Researcher: The target is a DUF1488 domain-containing protein from Burkholderiaceae: MADTIEGIWVVHLDGHEAVKFGIKVDSVHHFCVVSKKVLHELSPSGGHKSDLVQEFEQHRELIYEKAAAAIRGGLRGEPLQLNAEVFAS

The starting antibody Fv, numbered sequentially along each chain, is: VH: EVQLVQSGAEVKKPGESLKISCKGSGYTFTDSFIGWVRQMPGKGLEWMGLIDVSDSNTEYSPSFQGQVTISADKSITTAYLQWSSLKASDTAMYYCARNDFFSPLFFPSWGQGTLVTVSS VL: DIVMTQTPLSSPVTLGQPASISCRSSQSLRFSDGKYLLSWLQQRPGQPPRLLIYEASKRYSGVPDRFSGSGAGTDFTLKISRVEAEDVGVYYCMQTRFLPVTFGGGTKVEIK

The two are predicted to dock like this:
Amino acid sequence: MADTIEGIWVVHLDGHEAVKFGIKVDSVHHFCVVSKKVLHELSPSGGHKSDLVQEFEQHRELIYEKAAAAIRGGLRGEPLQLNAEVFAS
Amino acid sequence: EVQLVQSGAEVKKPGESLKISCKGSGYTFTDSFIGWVRQMPGKGLEWMGLIDVSDSNTEYSPSFQGQVTISADKSITTAYLQWSSLKASDTAMYYCARNDFFSPLFFPSWGQGTLVTVSS
Amino acid sequence: DIVMTQTPLSSPVTLGQPASISCRSSQSLRFSDGKYLLSWLQQRPGQPPRLLIYEASKRYSGVPDRFSGSGAGTDFTLKISRVEAEDVGVYYCMQTRFLPVTFGGGTKVEIK
């Protein structure tokens, strides 16, 4: 299973840290954002380092699966917001 | 072919405003980080900041935060570096550089430079 | 900010002889995918910077194979196996692992 996630960046949006990344789904590039809060909910153990990108990488396969499914299901936005609802299933 | 063409040389006086440009071609402009680099006469390279063209988010080096404005106009595929009030110490060569969003940063493409001279 | 320390400041070289330039970072430049986000730029007199090497050791398209990069962690080297007259200029290391991007102080390569 080869994911297409590229361009992983820590950004500050509306006073909050988030990870912005690119994904290619059905030959179309999308920009996605997942907040620090949502990432922490995926990995609540607390032993994580100060590097938010490393936390993202720990969940890379799950993020890819859920983002791709949401995009195919009609999720829209520039950037696409991957909120907790996207990961609730 | 990726090309970055910068606006021409400027001769200005202290206190004047200035906006210089970096027009891109040969790539999807909205898939870009555009960075700006200062080189003072006879000195090395200094990173000023960048813009993520897709959402206009900017990141500035601390020494340039509040000193310049980086912006972009998607309709004409152009990034800008702007001063509201120039100082003599702003005399330098300014380069733009581009990186594709979907790859690691290494800035393979550079503009030809814009010489800005600020003197009374 | 990541400090990039580049040595030597000047490298006068006889034509056809090798040159070696060192760059040290204040922190590891290893990215999450294991790549080192360290690049080498060449700036010929009167010209803009030109990318030579990225990811510590990968030659960019169109760069002659006499240029090679190596290193890991915090220590990186650019080598020119046989210096030619067209190689005169200033060489910079550039780290892009952390924002803001930072450069080494530059190494002037000149023919003696």

Modeller: All structures and binding changes here are computed predictions, not measurements.

Researcher: Is binding to the target preserved in the heavy-chain S54H variant?

Modeller: Preserved and improved, by prediction, so it becomes the incumbent. In CDR-H2, serine hydrogen-bonds to target K20 and rests against target F31. Histidine keeps both contacts, packs against K20 and adds a hydrogen bond to target E78. Its polar ring probably reaches partners that serine is too short to engage.

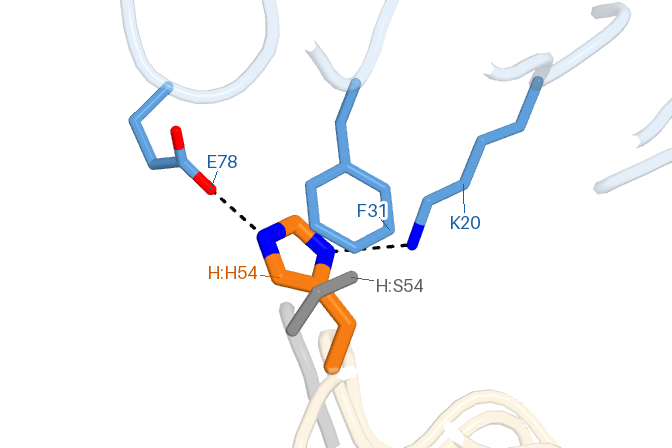
Heavy-chain S54H beside target K20, F31 and E78, with the old side chain gray, the new one orange and target residues blue. Each close-up shows one of several predicted models, with close polar atoms joined by dashes; the description keeps to bonds found in a majority of the models.

Researcher: Does heavy-chain H54Y compromise recognition of the target?

Modeller: Yes, predicted recognition is severely compromised, and histidine stays. No reliable bound structure emerges. Tyrosine may be too large for the space where histidine links target K20 and E78.

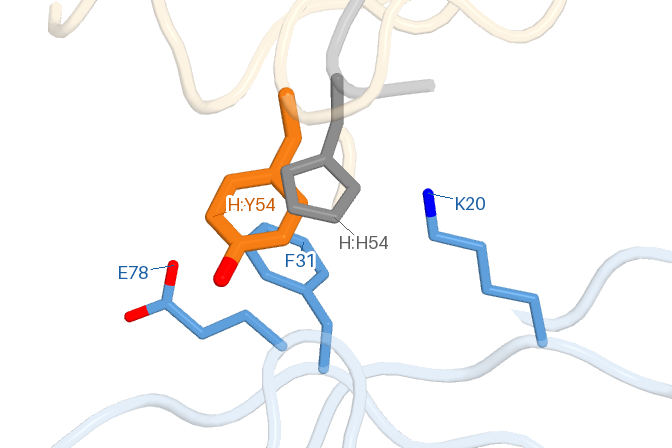
Heavy-chain H54Y with target K20, F31 and E78.

Researcher: Would heavy-chain F102W hurt how this binder sticks to the target?

Modeller: No, it is predicted to have no real effect, so the incumbent keeps phenylalanine. Both rings, in CDR-H3, lie against target G22, H29 and F31, though tryptophan loses target H30. Elsewhere, heavy-chain E59 gains contacts with target V11 and H12, while hydrogen bonds to target K20 and E57 are lost. These shifts may cancel.

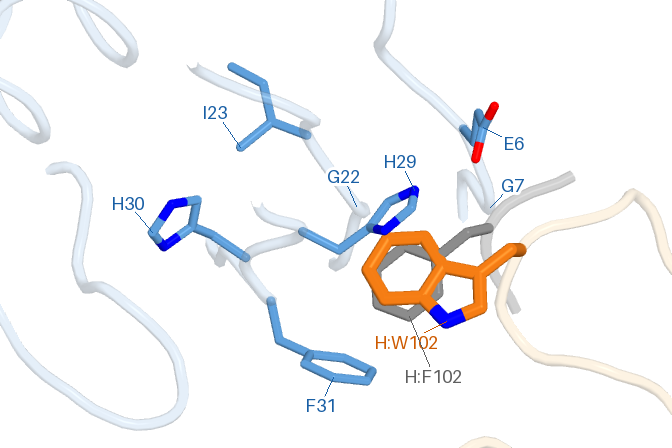
Heavy-chain F102W with target G22, H29, H30 and F31.

Researcher: How should the variant with heavy-chain D52Y + N57R + light-chain L99D rank against the incumbent?

Modeller: Far below it in predicted binding, with no dependable complex to inspect. In the incumbent, heavy-chain D52 forms a salt bridge with target K20, heavy-chain N57 grazes target V11 and H12, and light-chain L99 sits against target W9. Removing that bridge, adding positive charge nearby or replacing a hydrophobic contact with an acid could each hurt, but none can be singled out.

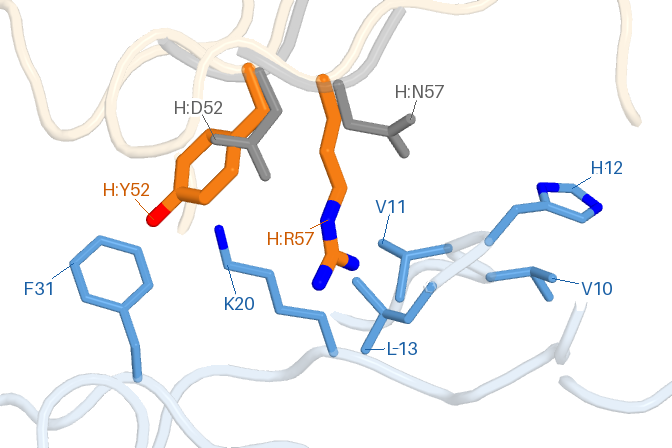
Heavy-chain D52Y + N57R, overlaid on the earlier design's pose, with target V11, H12, L13 and K20.

Researcher: Does heavy-chain D55Q leave affinity intact?

Modeller: No, predicted affinity drops sharply, and the variant cannot be placed with confidence. Aspartate, which stays, forms another CDR-H2 salt bridge to target K20. Glutamine can hydrogen-bond but is longer and uncharged, which suggests that a short acid suits this lysine.

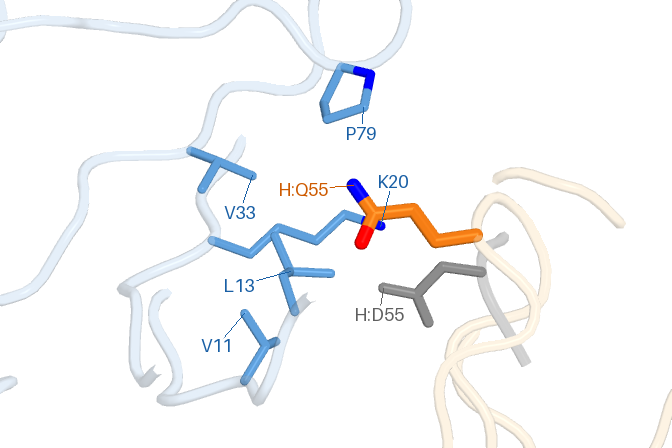
Heavy-chain D55Q with target L13, K20 and P79.

Researcher: What is the expected binding outcome of light-chain F31M?

Modeller: Diminished binding is expected, so the edit is dropped. This CDR-L1 phenylalanine touches target I8, V53 and E57, whereas methionine retains only E57. A broad ring seems to cover the hydrophobic I8 and V53 better than a thin, flexible chain.

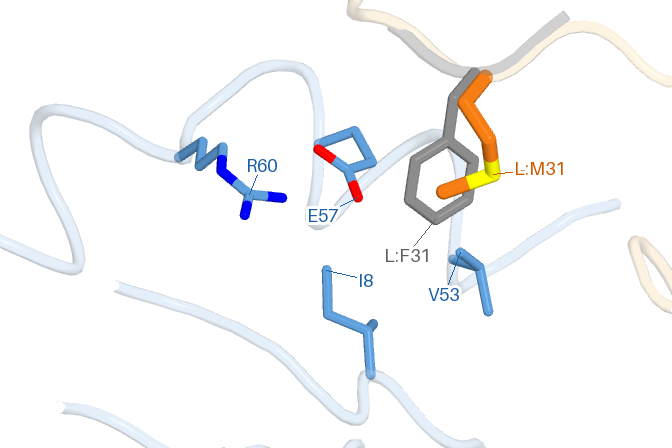
Light-chain F31M with target I8, V53, E57 and R60.

Researcher: Is binding preserved with light-chain S32H?

Modeller: Yes, essentially preserved in the prediction, and the incumbent stands. Histidine stays against target E57 but exchanges serine's hydrogen bond to it for one to R60, on the same target helix. That looks like an even trade.

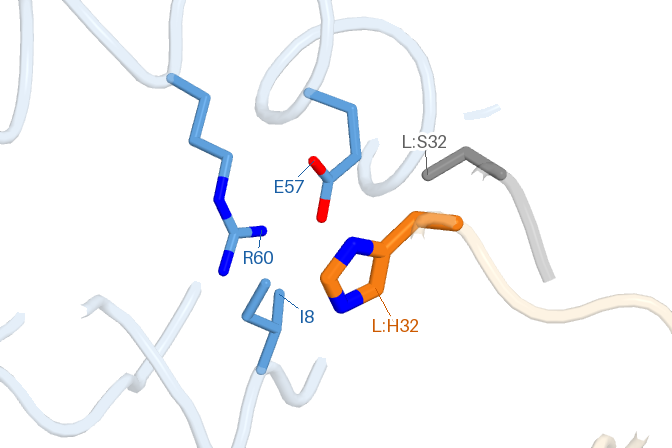
Light-chain S32H with target I8, E57 and R60, the old binder overlaid on the new pose.

Researcher: Does heavy-chain E59P compromise recognition?

Modeller: No, predicted recognition is about the same, and glutamate stays. It only brushes target V10 and H12 in the incumbent, and proline makes no lasting contact, so there is apparently little to lose in this setting.

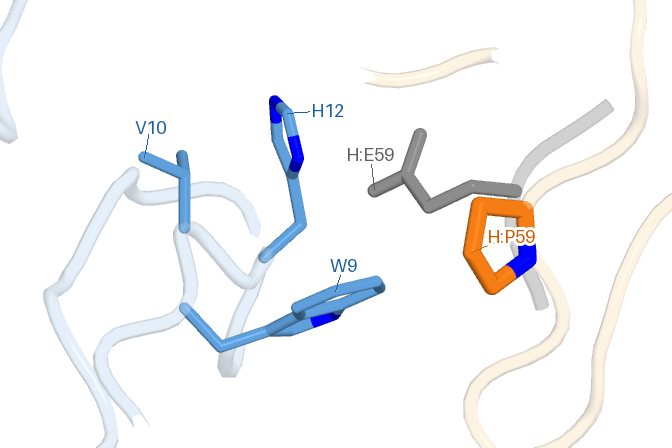
Heavy-chain E59P with target W9, V10 and H12.

Researcher: Would light-chain S32I hurt the binder's hold on the target?

Modeller: No, it is predicted to help greatly, and it joins heavy-chain S54H in the incumbent. Isoleucine gives up the hydrogen bond to target E57 but still packs there. Across the interface, heavy-chain N57 meets target L13, and heavy-chain E59 touches target V11 and hydrogen-bonds to the backbone of target H12, while heavy-chain H54 loses its hydrogen bond to target K20. The local contacts don't explain so large a gain; the branched side chain may seat the whole Fv differently.

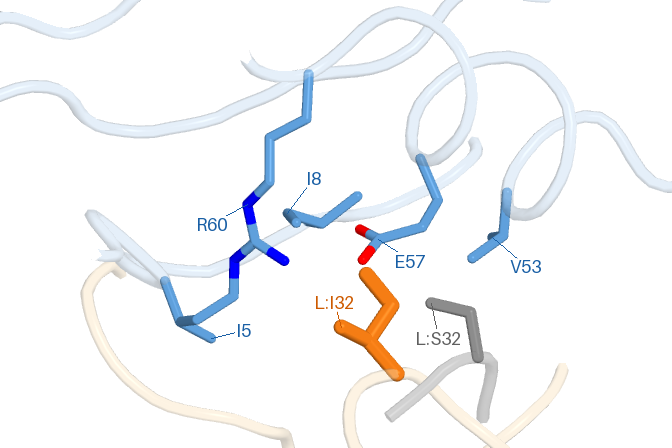
Light-chain S32I with target I8, V53 and E57, the old binder overlaid on the new pose.

Researcher: Where does heavy-chain F102Y rank against the incumbent?

Modeller: Far below it in modelled binding, so phenylalanine remains. Its ring nestles against target E6, G22, H29 and F31, while the variant yields no trustworthy structure. Tyrosine adds only a hydroxyl, so the ring's tip may lack room or a partner for a polar group.

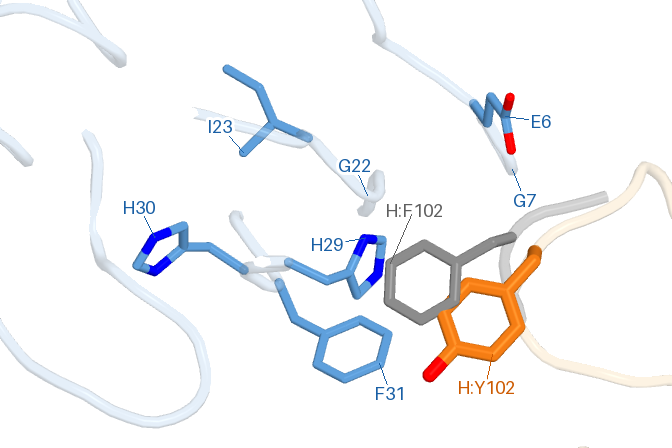
Heavy-chain F102Y with target E6, G22, H29 and F31.

Researcher: Does heavy-chain N57L leave affinity intact?

Modeller: No, computed affinity falls steeply, and asparagine is kept. Leucine adds target V11 to the existing L13 contact, and light-chain L99 gains target W9, but heavy-chain E59 loses its packing with V11 and a hydrogen bond to target H12. The added hydrophobic contact may not repay disturbing that polar neighbour, though the size of the loss is hard to explain.

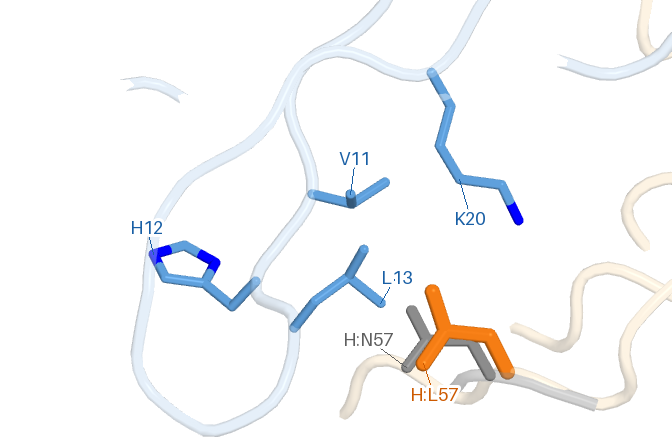
Heavy-chain N57L with target V11, H12, L13 and K20.

Researcher: What binding outcome is expected from heavy-chain P104Y?

Modeller: Much weaker binding is expected, with no convincing bound arrangement, so proline stays. It only skims target W9. It may matter more for holding CDR-H3 in shape, or tyrosine may simply not fit.

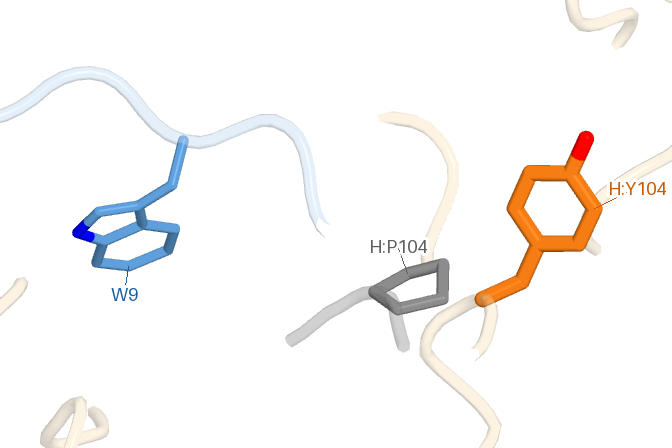
Heavy-chain P104Y with target W9.

Researcher: Is binding preserved with heavy-chain F102W, now that light-chain I32 is present?

Modeller: No, predicted binding is reduced, and the incumbent holds. Tryptophan keeps target G22, H29 and F31 but loses target E6, and neighbouring heavy-chain F101 comes away from target K20. The larger ring may disturb the loop in this setting, although the same edit is neutral alongside light-chain S32.

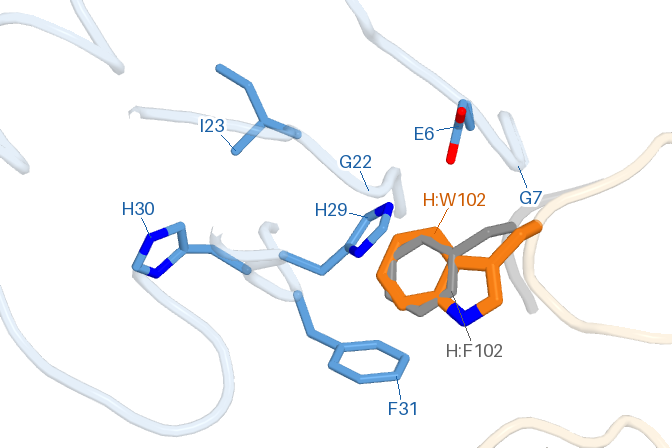
Heavy-chain F102W with target E6, G22, H29 and F31.

Researcher: Does heavy-chain F102W + L105Q + light-chain F31Y compromise recognition?

Modeller: No, predicted recognition improves, and all three edits enter the incumbent. Heavy-chain W102 trades target E6 for H30. Heavy-chain Q105 lies against target W9 as leucine does, and adds a hydrogen bond to the backbone of target I8. Light-chain Y31 keeps its ring on target I8 and V53, also bonds to the I8 backbone, and uses its own backbone to bond to target Q54. Heavy-chain N99 and F107 close in on W9 too. Adding hydrogen bonds while retaining packing plausibly helps, but this variant alone cannot apportion the credit.

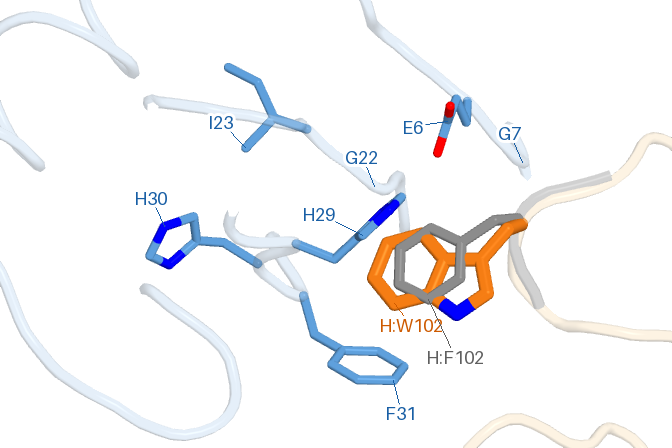
Heavy-chain F102W, one edit of the combination, with target E6, G22, H29, H30 and F31.

Researcher: Would the reversal, heavy-chain W102F, hurt how the binder sticks?

Modeller: No, it is predicted to help, and it is carried forward. Phenylalanine regains target E6 while keeping G22, H29, H30 and F31. Target W9 gains packing from heavy-chain L50 and a hydrogen bond from the light-chain T96 backbone, and heavy-chain D55 reaches target P79. Heavy-chain N99 leaves W9, and heavy-chain Q105 loses its bond to target I8. The smaller ring seems the better fit, so the previous gain likely comes from heavy-chain L105Q, light-chain F31Y or both.

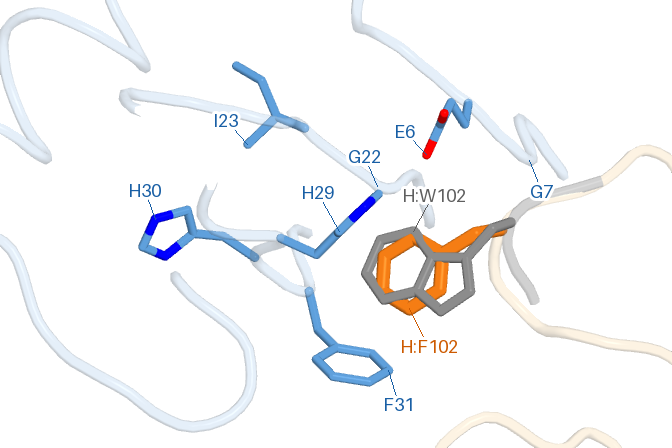
Heavy-chain W102F with target E6, G22, H29, H30 and F31.

Researcher: Which design ranks highest overall?

Modeller: This last one, which is predicted to bind far better than the start. It carries heavy-chain S54H + L105Q and light-chain F31Y + S32I: VH: EVQLVQSGAEVKKPGESLKISCKGSGYTFTDSFIGWVRQMPGKGLEWMGLIDVHDSNTEYSPSFQGQVTISADKSITTAYLQWSSLKASDTAMYYCARNDFFSPQFFPSWGQGTLVTVSS VL: DIVMTQTPLSSPVTLGQPASISCRSSQSLRYIDGKYLLSWLQQRPGQPPRLLIYEASKRYSGVPDRFSGSGAGTDFTLKISRVEAEDVGVYYCMQTRFLPVTFGGGTKVEIK

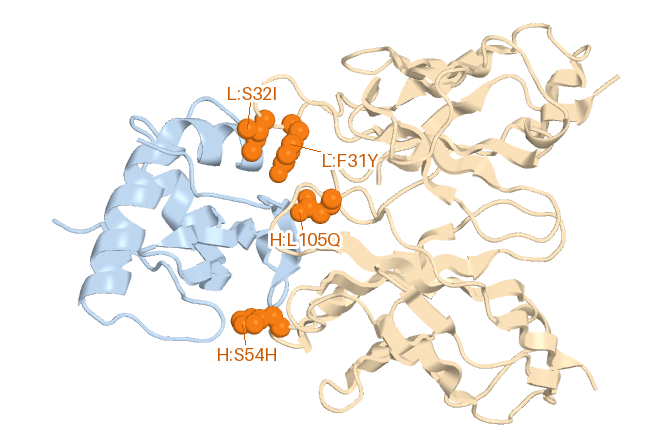
The final complex, with the target pale blue, the binder pale orange and side chains that differ from the start as orange spheres.

Researcher: What does this target want from a binder?

Modeller: The predictions favor aspartates at heavy-chain 52 and 55 to pair with target K20, and histidine at heavy-chain 54 to reach target E78. Phenylalanines at heavy-chain 101 and 102 cover the strands around target F31. Target W9 is surrounded by aromatic and aliphatic side chains, together with heavy-chain Q105. At the patch formed by target I8, V53 and E57, the preference is for an aromatic ring at light-chain 31 and isoleucine at light-chain 32.

On the heavy chain, the predictions argue against tyrosine at 54, 102 or 104, glutamine at 55 and leucine at 57, and tryptophan at 102 is neutral at best. They also disfavor methionine at light-chain 31. Overall, they favor keeping the charge pairs and close ring packing, and adding hydrogen bonds where those survive.